Q: What surface of the target does the binder cover?

A: A mostly helical patch on ATP synthase subunit delta from Dellaglioa, where leucines and valines lie among polar and charged side chains. All structures and binding effects here are computed, not measured.

Q: Here is the target: MKLDKATVANRYGEAIFEIAEEQGNIVAFSEELEELRQVFLANPQLSDVLVGAQLNLIEKQGLIKVLLKDASPIIANVIQMVFDYGRMGDMVGIIEEFERLCDVKEKVVHATVTTAIKLDDDQLEKLSAKFAERIGANKIVFNNIIDEKIIGGVVIEANNQIFDGSISSKINKVKRLLANQ

And the starting design, a 68-residue minibinder: MSDIEKLKKLIDESPEISLELRMTVRVLIALYMIFAGKNPEKAEKFKRRIKELAEQYPEFAELYKKAQ

In silico complex, binder last:
């Protein structure tokens, strides 16, 4: 019986994460798996040809050998296992679940920070530390977006929530209050 | 030796190519070779994609040119 894609991603991602923890190699596994994810995204037909009937087994194994060529022994076993169980169509989802588990374990939050002027590395580091403390995360990874219309302050978007500390937003609140009376 | 076979050899020997780009090109070469005998129209799409990557990445463009 074939499991749905979300269940496959959860089970395989968790299994790979447990192996990475046992080996003490979470960072190395994450880097290797991210490179593999990008190869699948850059070759959108790759999963289809590995799962489908267009290629025979010998041809599929030849294509798998290309993927294995520079892989570490553990990642090579992961690739082979996913292929052997016919789940190559789920490889991207499996890797993304592994990466989510890494973020959960490390309490890493990815966020967008919007400012009027580009923040330098020191400013980003200080903001990251303060915001991480505020939300109980160990690390915030910011993508800094510039929007001169906010005038000053910061707008942070994380976990589908917006933390709007911009001067523009405060001025607009005052303008709305005045317009009402 | 065909242009694609030359390229395969060159990409394997080139430290200046990122692992991601190397693996992407290897996959495209393999797909081209597999489909050349089965579906030449599809094989040409993979070959075109290799050329597009050479236009996008200067370090790969040098290898692509050498294989011509």
């Amino acid at each position: 019986m074939k499991l749905d894609k979300a269940t496959v991603a959860n089970r395989y991602g968790e299994a790979i994460f447990e192996i990475a923890e046992e080996q003490g190699n979470i960072v190395a596994f994450s880097e290797e798996l991210e490179e593999l994810r990008q190869v699948f995204l850059a070759n959108p037909q790759l999963s289809d040809v590995l799962v489908g009937a267009q290629l025979n087994l010998i041809e599929k194994q030849g294509l798998i050998k290309v993927l294995l060529k520079d892989a570490s022994p553990i990642i090579a076993n992961v690739i082979q296992m996913v292929f052997d169980y016919g789940r190559m169509g789920d490889m991207v989802g499996i890797i993304e679940e592994f990466e989510r588990l890494c973020d959960v374990k490390e309490k890493v939050v990815h966020a967008t920070v919007t400012t009027a002027i580009k923040l330098d590395d020191d400013q980003l580091e200080k903001l990251s530390a303060k915001f991480a403390e505020r939300i109980g995360a160990n690390k915030i990874v910011f993508n800094n977006i510039i929007d001169e219309k906010i005038i000053g302050g910061v707008v942070i978007e994380a976990n589908n929530q917006i933390f709007d500390g911009s001067i523009s937003s405060k001025i607009n609140k005052v303008k709305r209050l005045l317009a009402n009376q | 030796m065909s242009d694609i076979e030359k390229l395969k050899k060159l990409i394997d020997e080139s430290p200046e190519i990122s692992l991601e780009l190397r693996m992407t090109v290897r996959v495209l070469i393999a797909l081209y070779m597999i489909f050349a005998g089965k579906n030449p129209e599809k094989a040409e799409k993979f070959k075109r994609r290799i050329k597009e990557l050479a236009e996008q990445y200067p370090e790969f463009a040098e290898l692509y040119k050498k294989a011509q």

Each variant changes the binder and is compared with the incumbent, the best design so far. What does Val27Tyr+Lys38Leu do? On the binder's second helix, Val27 touches target Asn43 and Leu46, while Lys38 meets target Leu55 and forms a salt bridge with Glu59.

A: Predicted affinity decreases sharply, and the binder cannot be reliably placed. Crowding by tyrosine or the loss of the charge pair could be responsible.

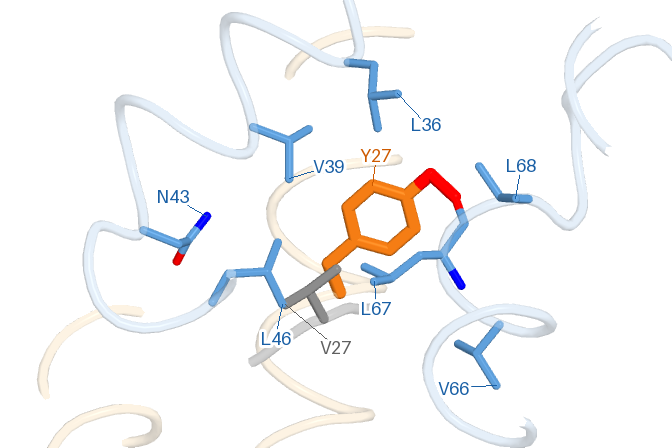
Val27Tyr near target Asn43 and Leu46, with the old side chain gray, the new one orange and target residues blue. Throughout, dashed lines are the polar contacts of just the one model drawn; only those that persist from model to model count as bonds in the text.

Q: And Lys45Ala, at a third-helix position with no steady target contact?

A: Predicted affinity increases, making this the incumbent. Alanine makes no steady contact either, so the interface offers no explanation, though alanine does suit helices.

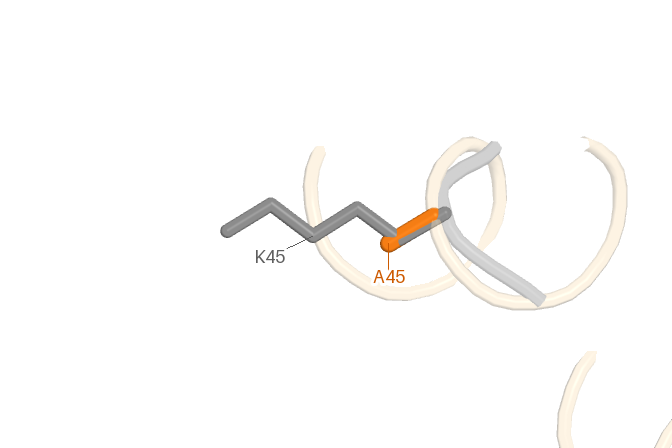
Lys45Ala, with no target residue close enough to draw.

Q: What about Ala30Arg+Lys38Tyr? Ala30 grazes target Leu63 and Val66, and Lys38 pairs with target Glu59.

A: There is a large decrease in predicted affinity, with no dependable binding arrangement. Arginine may fit poorly against those hydrophobic residues, and tyrosine cannot form the salt bridge.

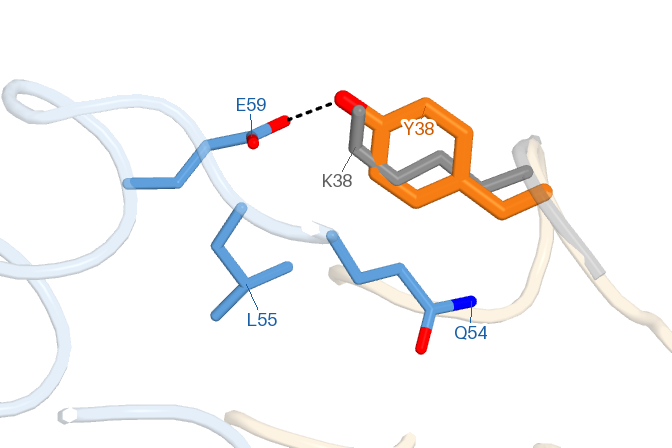
Lys38Tyr near target Gln54, Leu55 and Glu59.

Q: Lys38Gly+Phe46Tyr changes that lysine along with a third-helix ring resting on target Gln45. What happens?

A: Predicted affinity decreases steeply. Tyr46 hydrogen-bonds to Gln45, but Gly38 has no steady contact and binder Phe35 loses target Val49. Glycine removes the charge pair and may also loosen the helix.

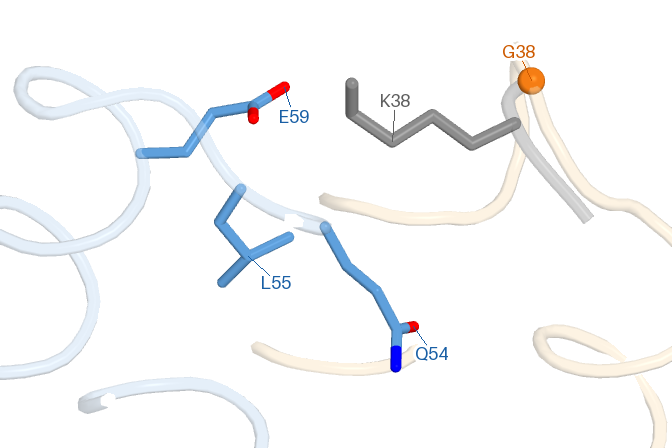
Lys38Gly near target Gln54, Leu55 and Glu59.

Q: How does Met23Ile+Phe35Glu fare? Met23 lies against target Val39 and Leu67, Phe35 against target Val49, Gln54 and Leu55.

A: Predicted affinity decreases greatly, and the binder's placement becomes uncertain. Glutamate brings charge to a largely hydrophobic spot, although the branched isoleucine could contribute.

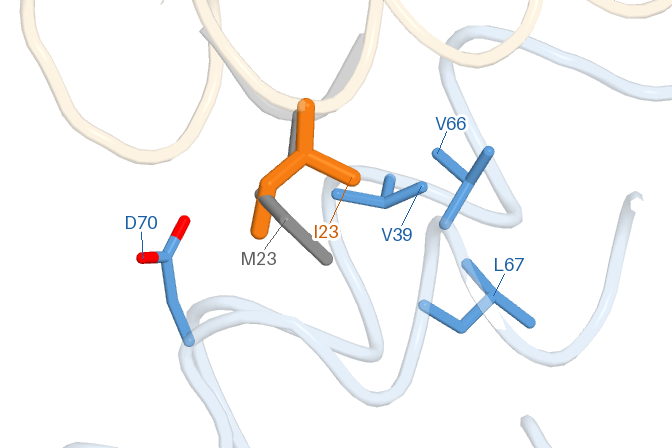
Met23Ile near target Val39 and Leu67.

Q: And Glu20Ser+Val27Trp? Glu20 touches target Gln38, and Val27 target Asn43 and Leu46.

A: Predicted affinity decreases. Ser20 hydrogen-bonds to target Glu35, Trp27 reaches target Leu46, Val66 and Leu67, and binder Thr24 gains a hydrogen bond to Asn43. These added contacts don't explain the loss; tryptophan may be too bulky.

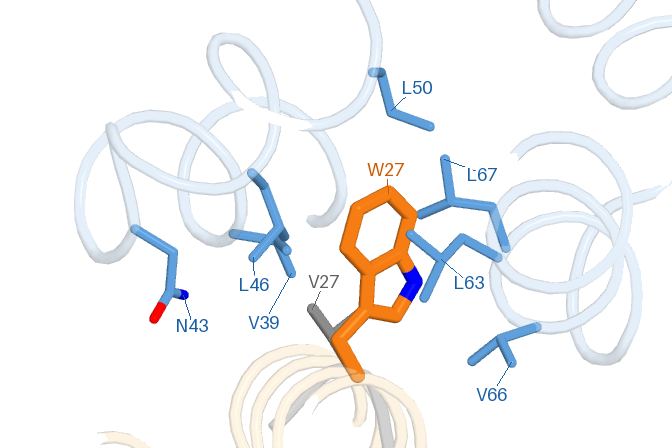
Val27Trp near target Leu46, Val66 and Leu67.

Q: What of Phe35Glu+Arg49Leu? Phe35 covers target Val49, Gln54 and Leu55, while Arg49, on the third helix, has no steady partner.

A: The result is a sharp decrease in predicted affinity and no trustworthy placement. Both Glu35 variants behave this way, suggesting the acid is unwelcome, though neither isolates it.

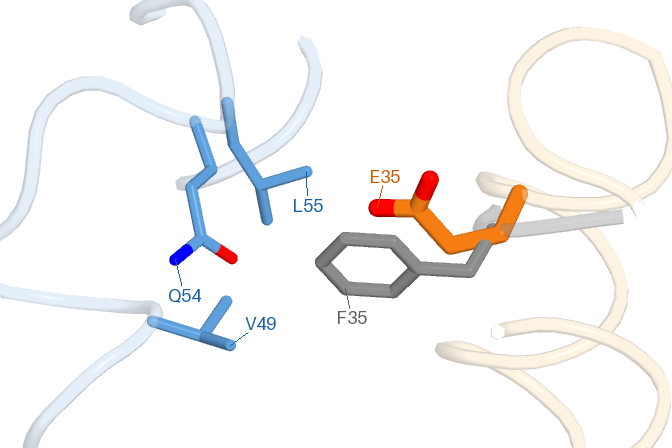
Phe35Glu near target Val49, Gln54 and Leu55.

Q: What does Ala30Gln do, where alanine only brushes target Leu63 and Val66?

A: It decreases predicted affinity. Glutamine lies against target Gly62, Leu63 and Val66, but binder Ile34 loses its contact with Leu63, so the longer side chain may displace its neighbor.

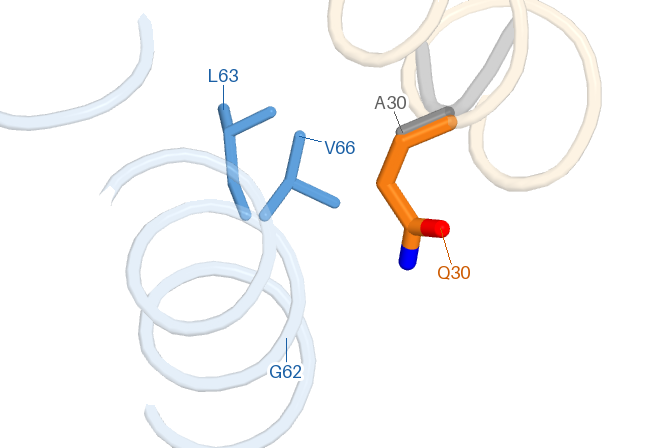
Ala30Gln near target Gly62, Leu63 and Val66.

Q: Consider Glu20Ala+Leu31Phe. Glu20 meets target Gln38, and Leu31 target Leu63.

A: Predicted affinity increases, and both changes carry forward. The Ala20 backbone hydrogen-bonds to target Glu35, and Phe31 spans target Leu46, Val49 and Leu63, while binder Phe35 gives up Val49. The ring plausibly fills a hydrophobic hollow, but removing an acid near target Glu35 could also help.

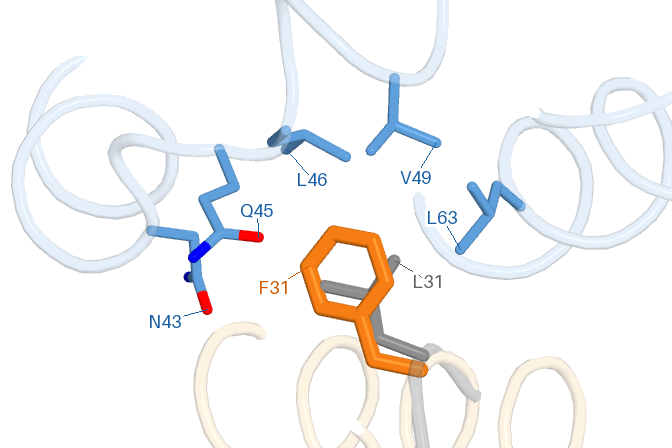
Leu31Phe near target Leu46, Val49 and Leu63.

Q: And Thr24Ile+Phe31Tyr? Thr24 skims target Val39, Ala42 and Asn43, and Phe31 has the contacts just described.

A: Predicted affinity decreases by a wide margin. Ile24 rests on Val39 and Ala42. Tyr31 hydrogen-bonds to the target's Leu46 backbone but loses Val49, and binder Val27 loses Leu46. Burying a hydroxyl may be costly, or position 24 may prefer polarity.

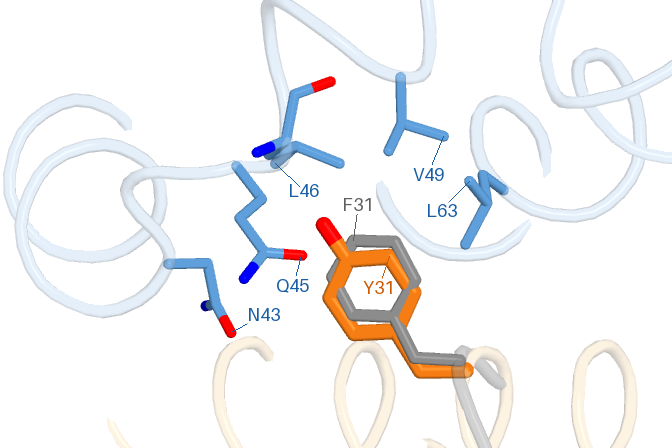
Phe31Tyr near target Leu46, Val49 and Leu63.

Q: What about Lys6Arg, on the first helix, without a steady target contact?

A: Predicted affinity is essentially unchanged, and the incumbent stays. Arginine keeps the charge and likewise finds no partner.

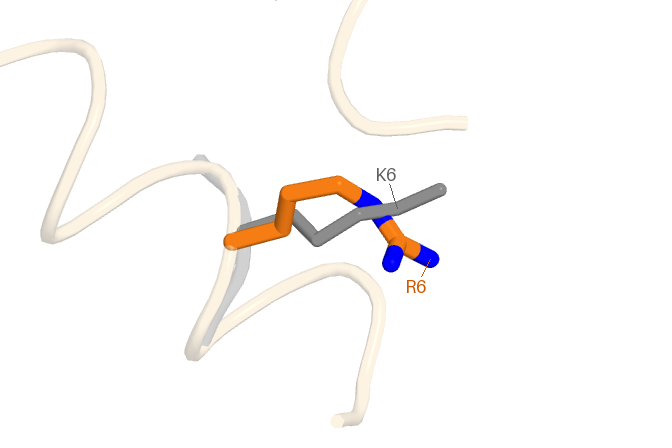
Lys6Arg, with no target residue close enough to draw.

Q: How about Leu19Gly+Ala30Gln? Leu19, in a loop, touches target Glu35 and Asp70, and Ala30 grazes target Leu63 and Val66.

A: This pair increases predicted affinity and becomes the incumbent. Gly19 only skims Glu35, and Gln30 again covers target Gly62, Leu63 and Val66. Binder Ala20 trades its hydrogen bond to Glu35 for simple contact, while binder Lys38 and Lys42 lose target Leu55 and Gln54, respectively. Since Ala30Gln alone was unfavorable, the gain may come from a more flexible loop, or from glutamine fitting differently beside Phe31.

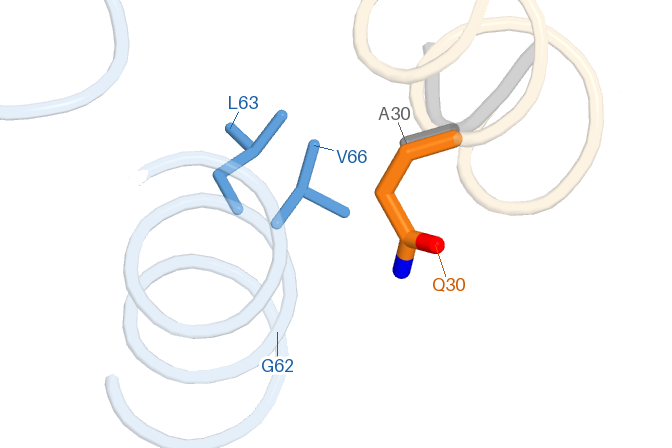
Ala30Gln near target Gly62, Leu63 and Val66.

Q: What follows from Ala20Tyr+Thr24Asn? Ala20 touches target Glu35, and Thr24 lightly meets target Val39, Ala42 and Asn43.

A: An increase in predicted affinity, so both are kept. Tyr20 stretches over target Glu35, Gln38, Val39 and Ala42. Asn24 and binder Arg49 hydrogen-bond to Asn43, and binder Met23 gains target Leu36. Broader coverage and matched polar groups probably help, though their shares cannot be separated.

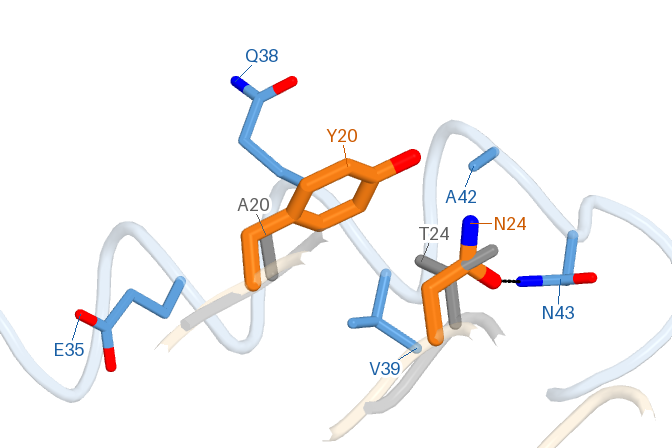
Ala20Tyr+Thr24Asn near target Glu35, Gln38, Val39, Ala42 and Asn43.

Q: And Phe35Gln+Arg49Lys? Phe35 now rests only on target Gln54, while Arg49 hydrogen-bonds to target Asn43 and the Ala42 backbone.

A: Predicted affinity holds about level, leaving the incumbent in place. Neither new residue makes steady contact, and binder Val27 and Phe46 lose their partners too, so these contacts appear dispensable here.

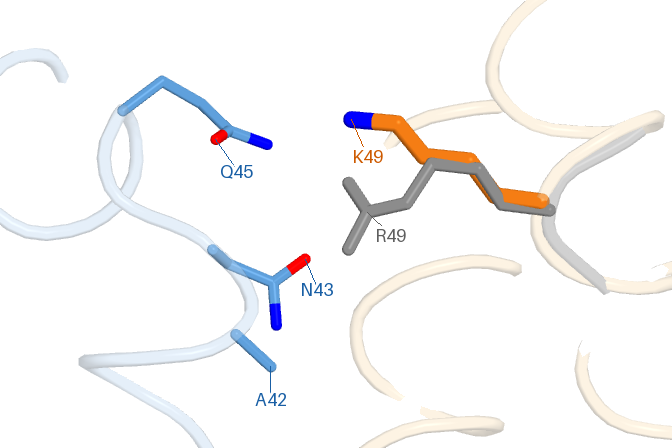
Arg49Lys near target Ala42, Asn43 and Gln45.

Q: What does Gln30Leu+Lys38Ile do? Gln30 covers target Gly62, Leu63 and Val66, and Lys38 pairs with target Glu59.

A: Predicted affinity decreases sharply. Leu30 keeps the same partners, but Ile38 hardly reaches Glu59, and binder Val27 and Ile34 lose target Leu46 and Leu63, respectively. The missing salt bridge is the likeliest cause, given the other Lys38 replacements.

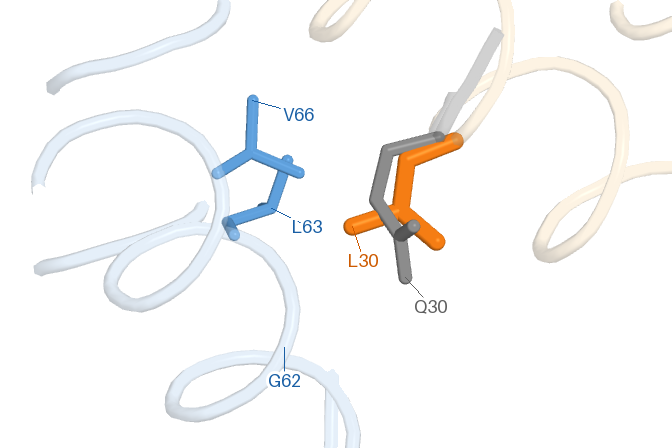
Gln30Leu near target Gly62, Leu63 and Val66.

Q: And Val27Ser+Phe46Leu, whose old side chains touch target Leu46 and Gln45, respectively?

A: Here predicted affinity decreases. Ser27 only brushes target Val39, Leu63, Val66 and Leu67, and binder Leu46 has no steady contact. Serine is probably too small and polar for those surroundings.

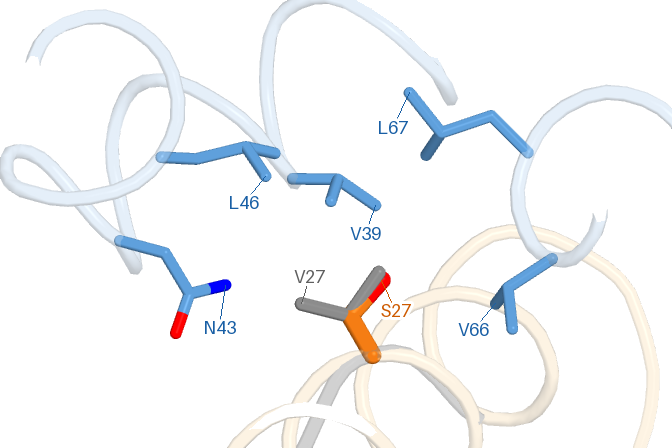
Val27Ser near target Val39, Leu46, Val66 and Leu67.

Q: What about Leu28Met+Ile34Phe? Leu28 grazes target Asn43, and Ile34 sits against target Leu55, Glu59 and Leu63.

A: The decrease in predicted affinity is large. Both positions keep their partners, and binder Phe35 loses target Gln54. That hardly accounts for the size, though the ring might strain the fit.

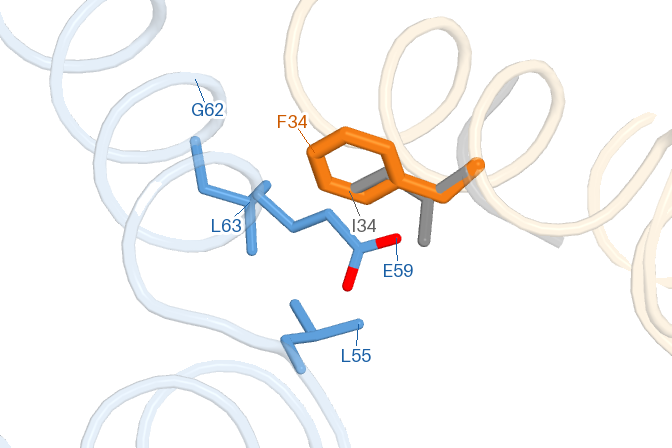
Ile34Phe near target Leu55, Glu59 and Leu63.

Q: And Met23Phe+Val27Ile? Met23 touches target Leu36, Val39 and Leu67, and Val27 target Leu46.

A: Predicted affinity decreases. Phe23 adds target Glu35, and Ile27 shifts to target Val39, Val66 and Leu67, while binder Tyr20 loses Glu35 and binder Arg26 loses Val66. The larger side chains may crowd their neighbors.

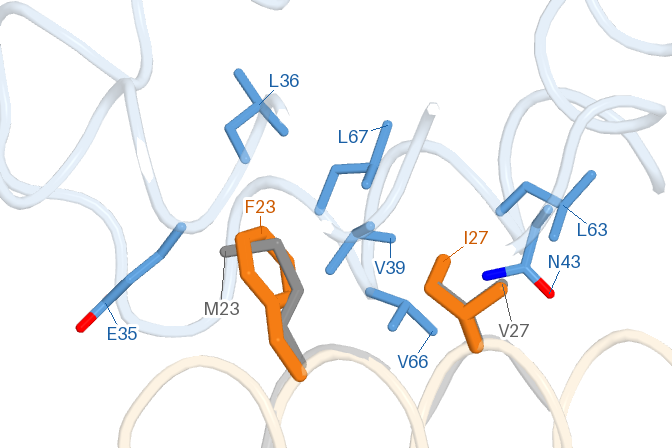
Met23Phe+Val27Ile near target Glu35, Leu36, Val39, Val66 and Leu67.

Q: Which design is best overall?

A: The one carrying Leu19Gly+Glu20Tyr+Thr24Asn+Ala30Gln+Leu31Phe+Lys45Ala, with a large increase in predicted affinity over the start and a confidently modelled interface: MSDIEKLKKLIDESPEISGYLRMNVRVLIQFYMIFAGKNPEKAEAFKRRIKELAEQYPEFAELYKKAQ

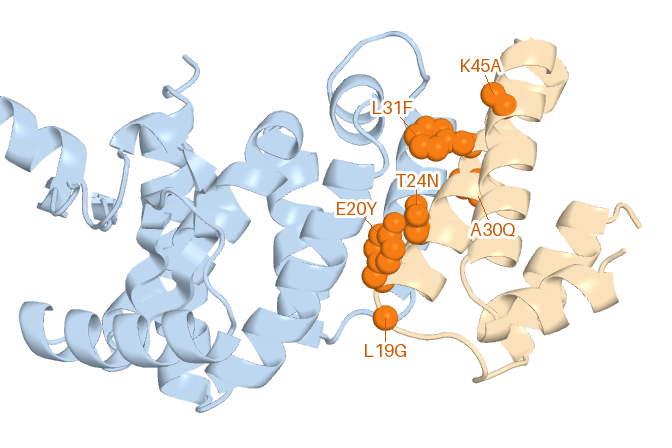
The final complex, with the target pale blue, the binder pale orange and side chains that differ from the start as orange spheres.

Q: What does this target want from a binder?

A: The predictions favor a helix with a closely fitted hydrophobic center: flexible Met23 against target Leu36, Val39 and Leu67, compact Val27 against target Leu46, aromatic Phe31 across target Leu46, Val49 and Leu63, and aliphatic Ile34 beside target Leu55. They also favor binder Tyr20 over target Glu35 to Ala42, and polar Asn24 facing target Asn43. Binder Gln30 is favored only in combination, as tested with Gly19 and Phe31.

At the rim, binder Lys38 pairs with target Glu59, and every variant replacing it has far lower predicted affinity. Binder Asp12 pairs with target Lys69, and binder Arg22 and Arg26 with target Asp70, though these are untested.

The predictions argue against losing Lys38, an acid at binder position 35, a hydroxyl on the ring at 31, serine at 27, and extra bulk at 23, 27 or 34. Each of those warnings is an inference from paired changes.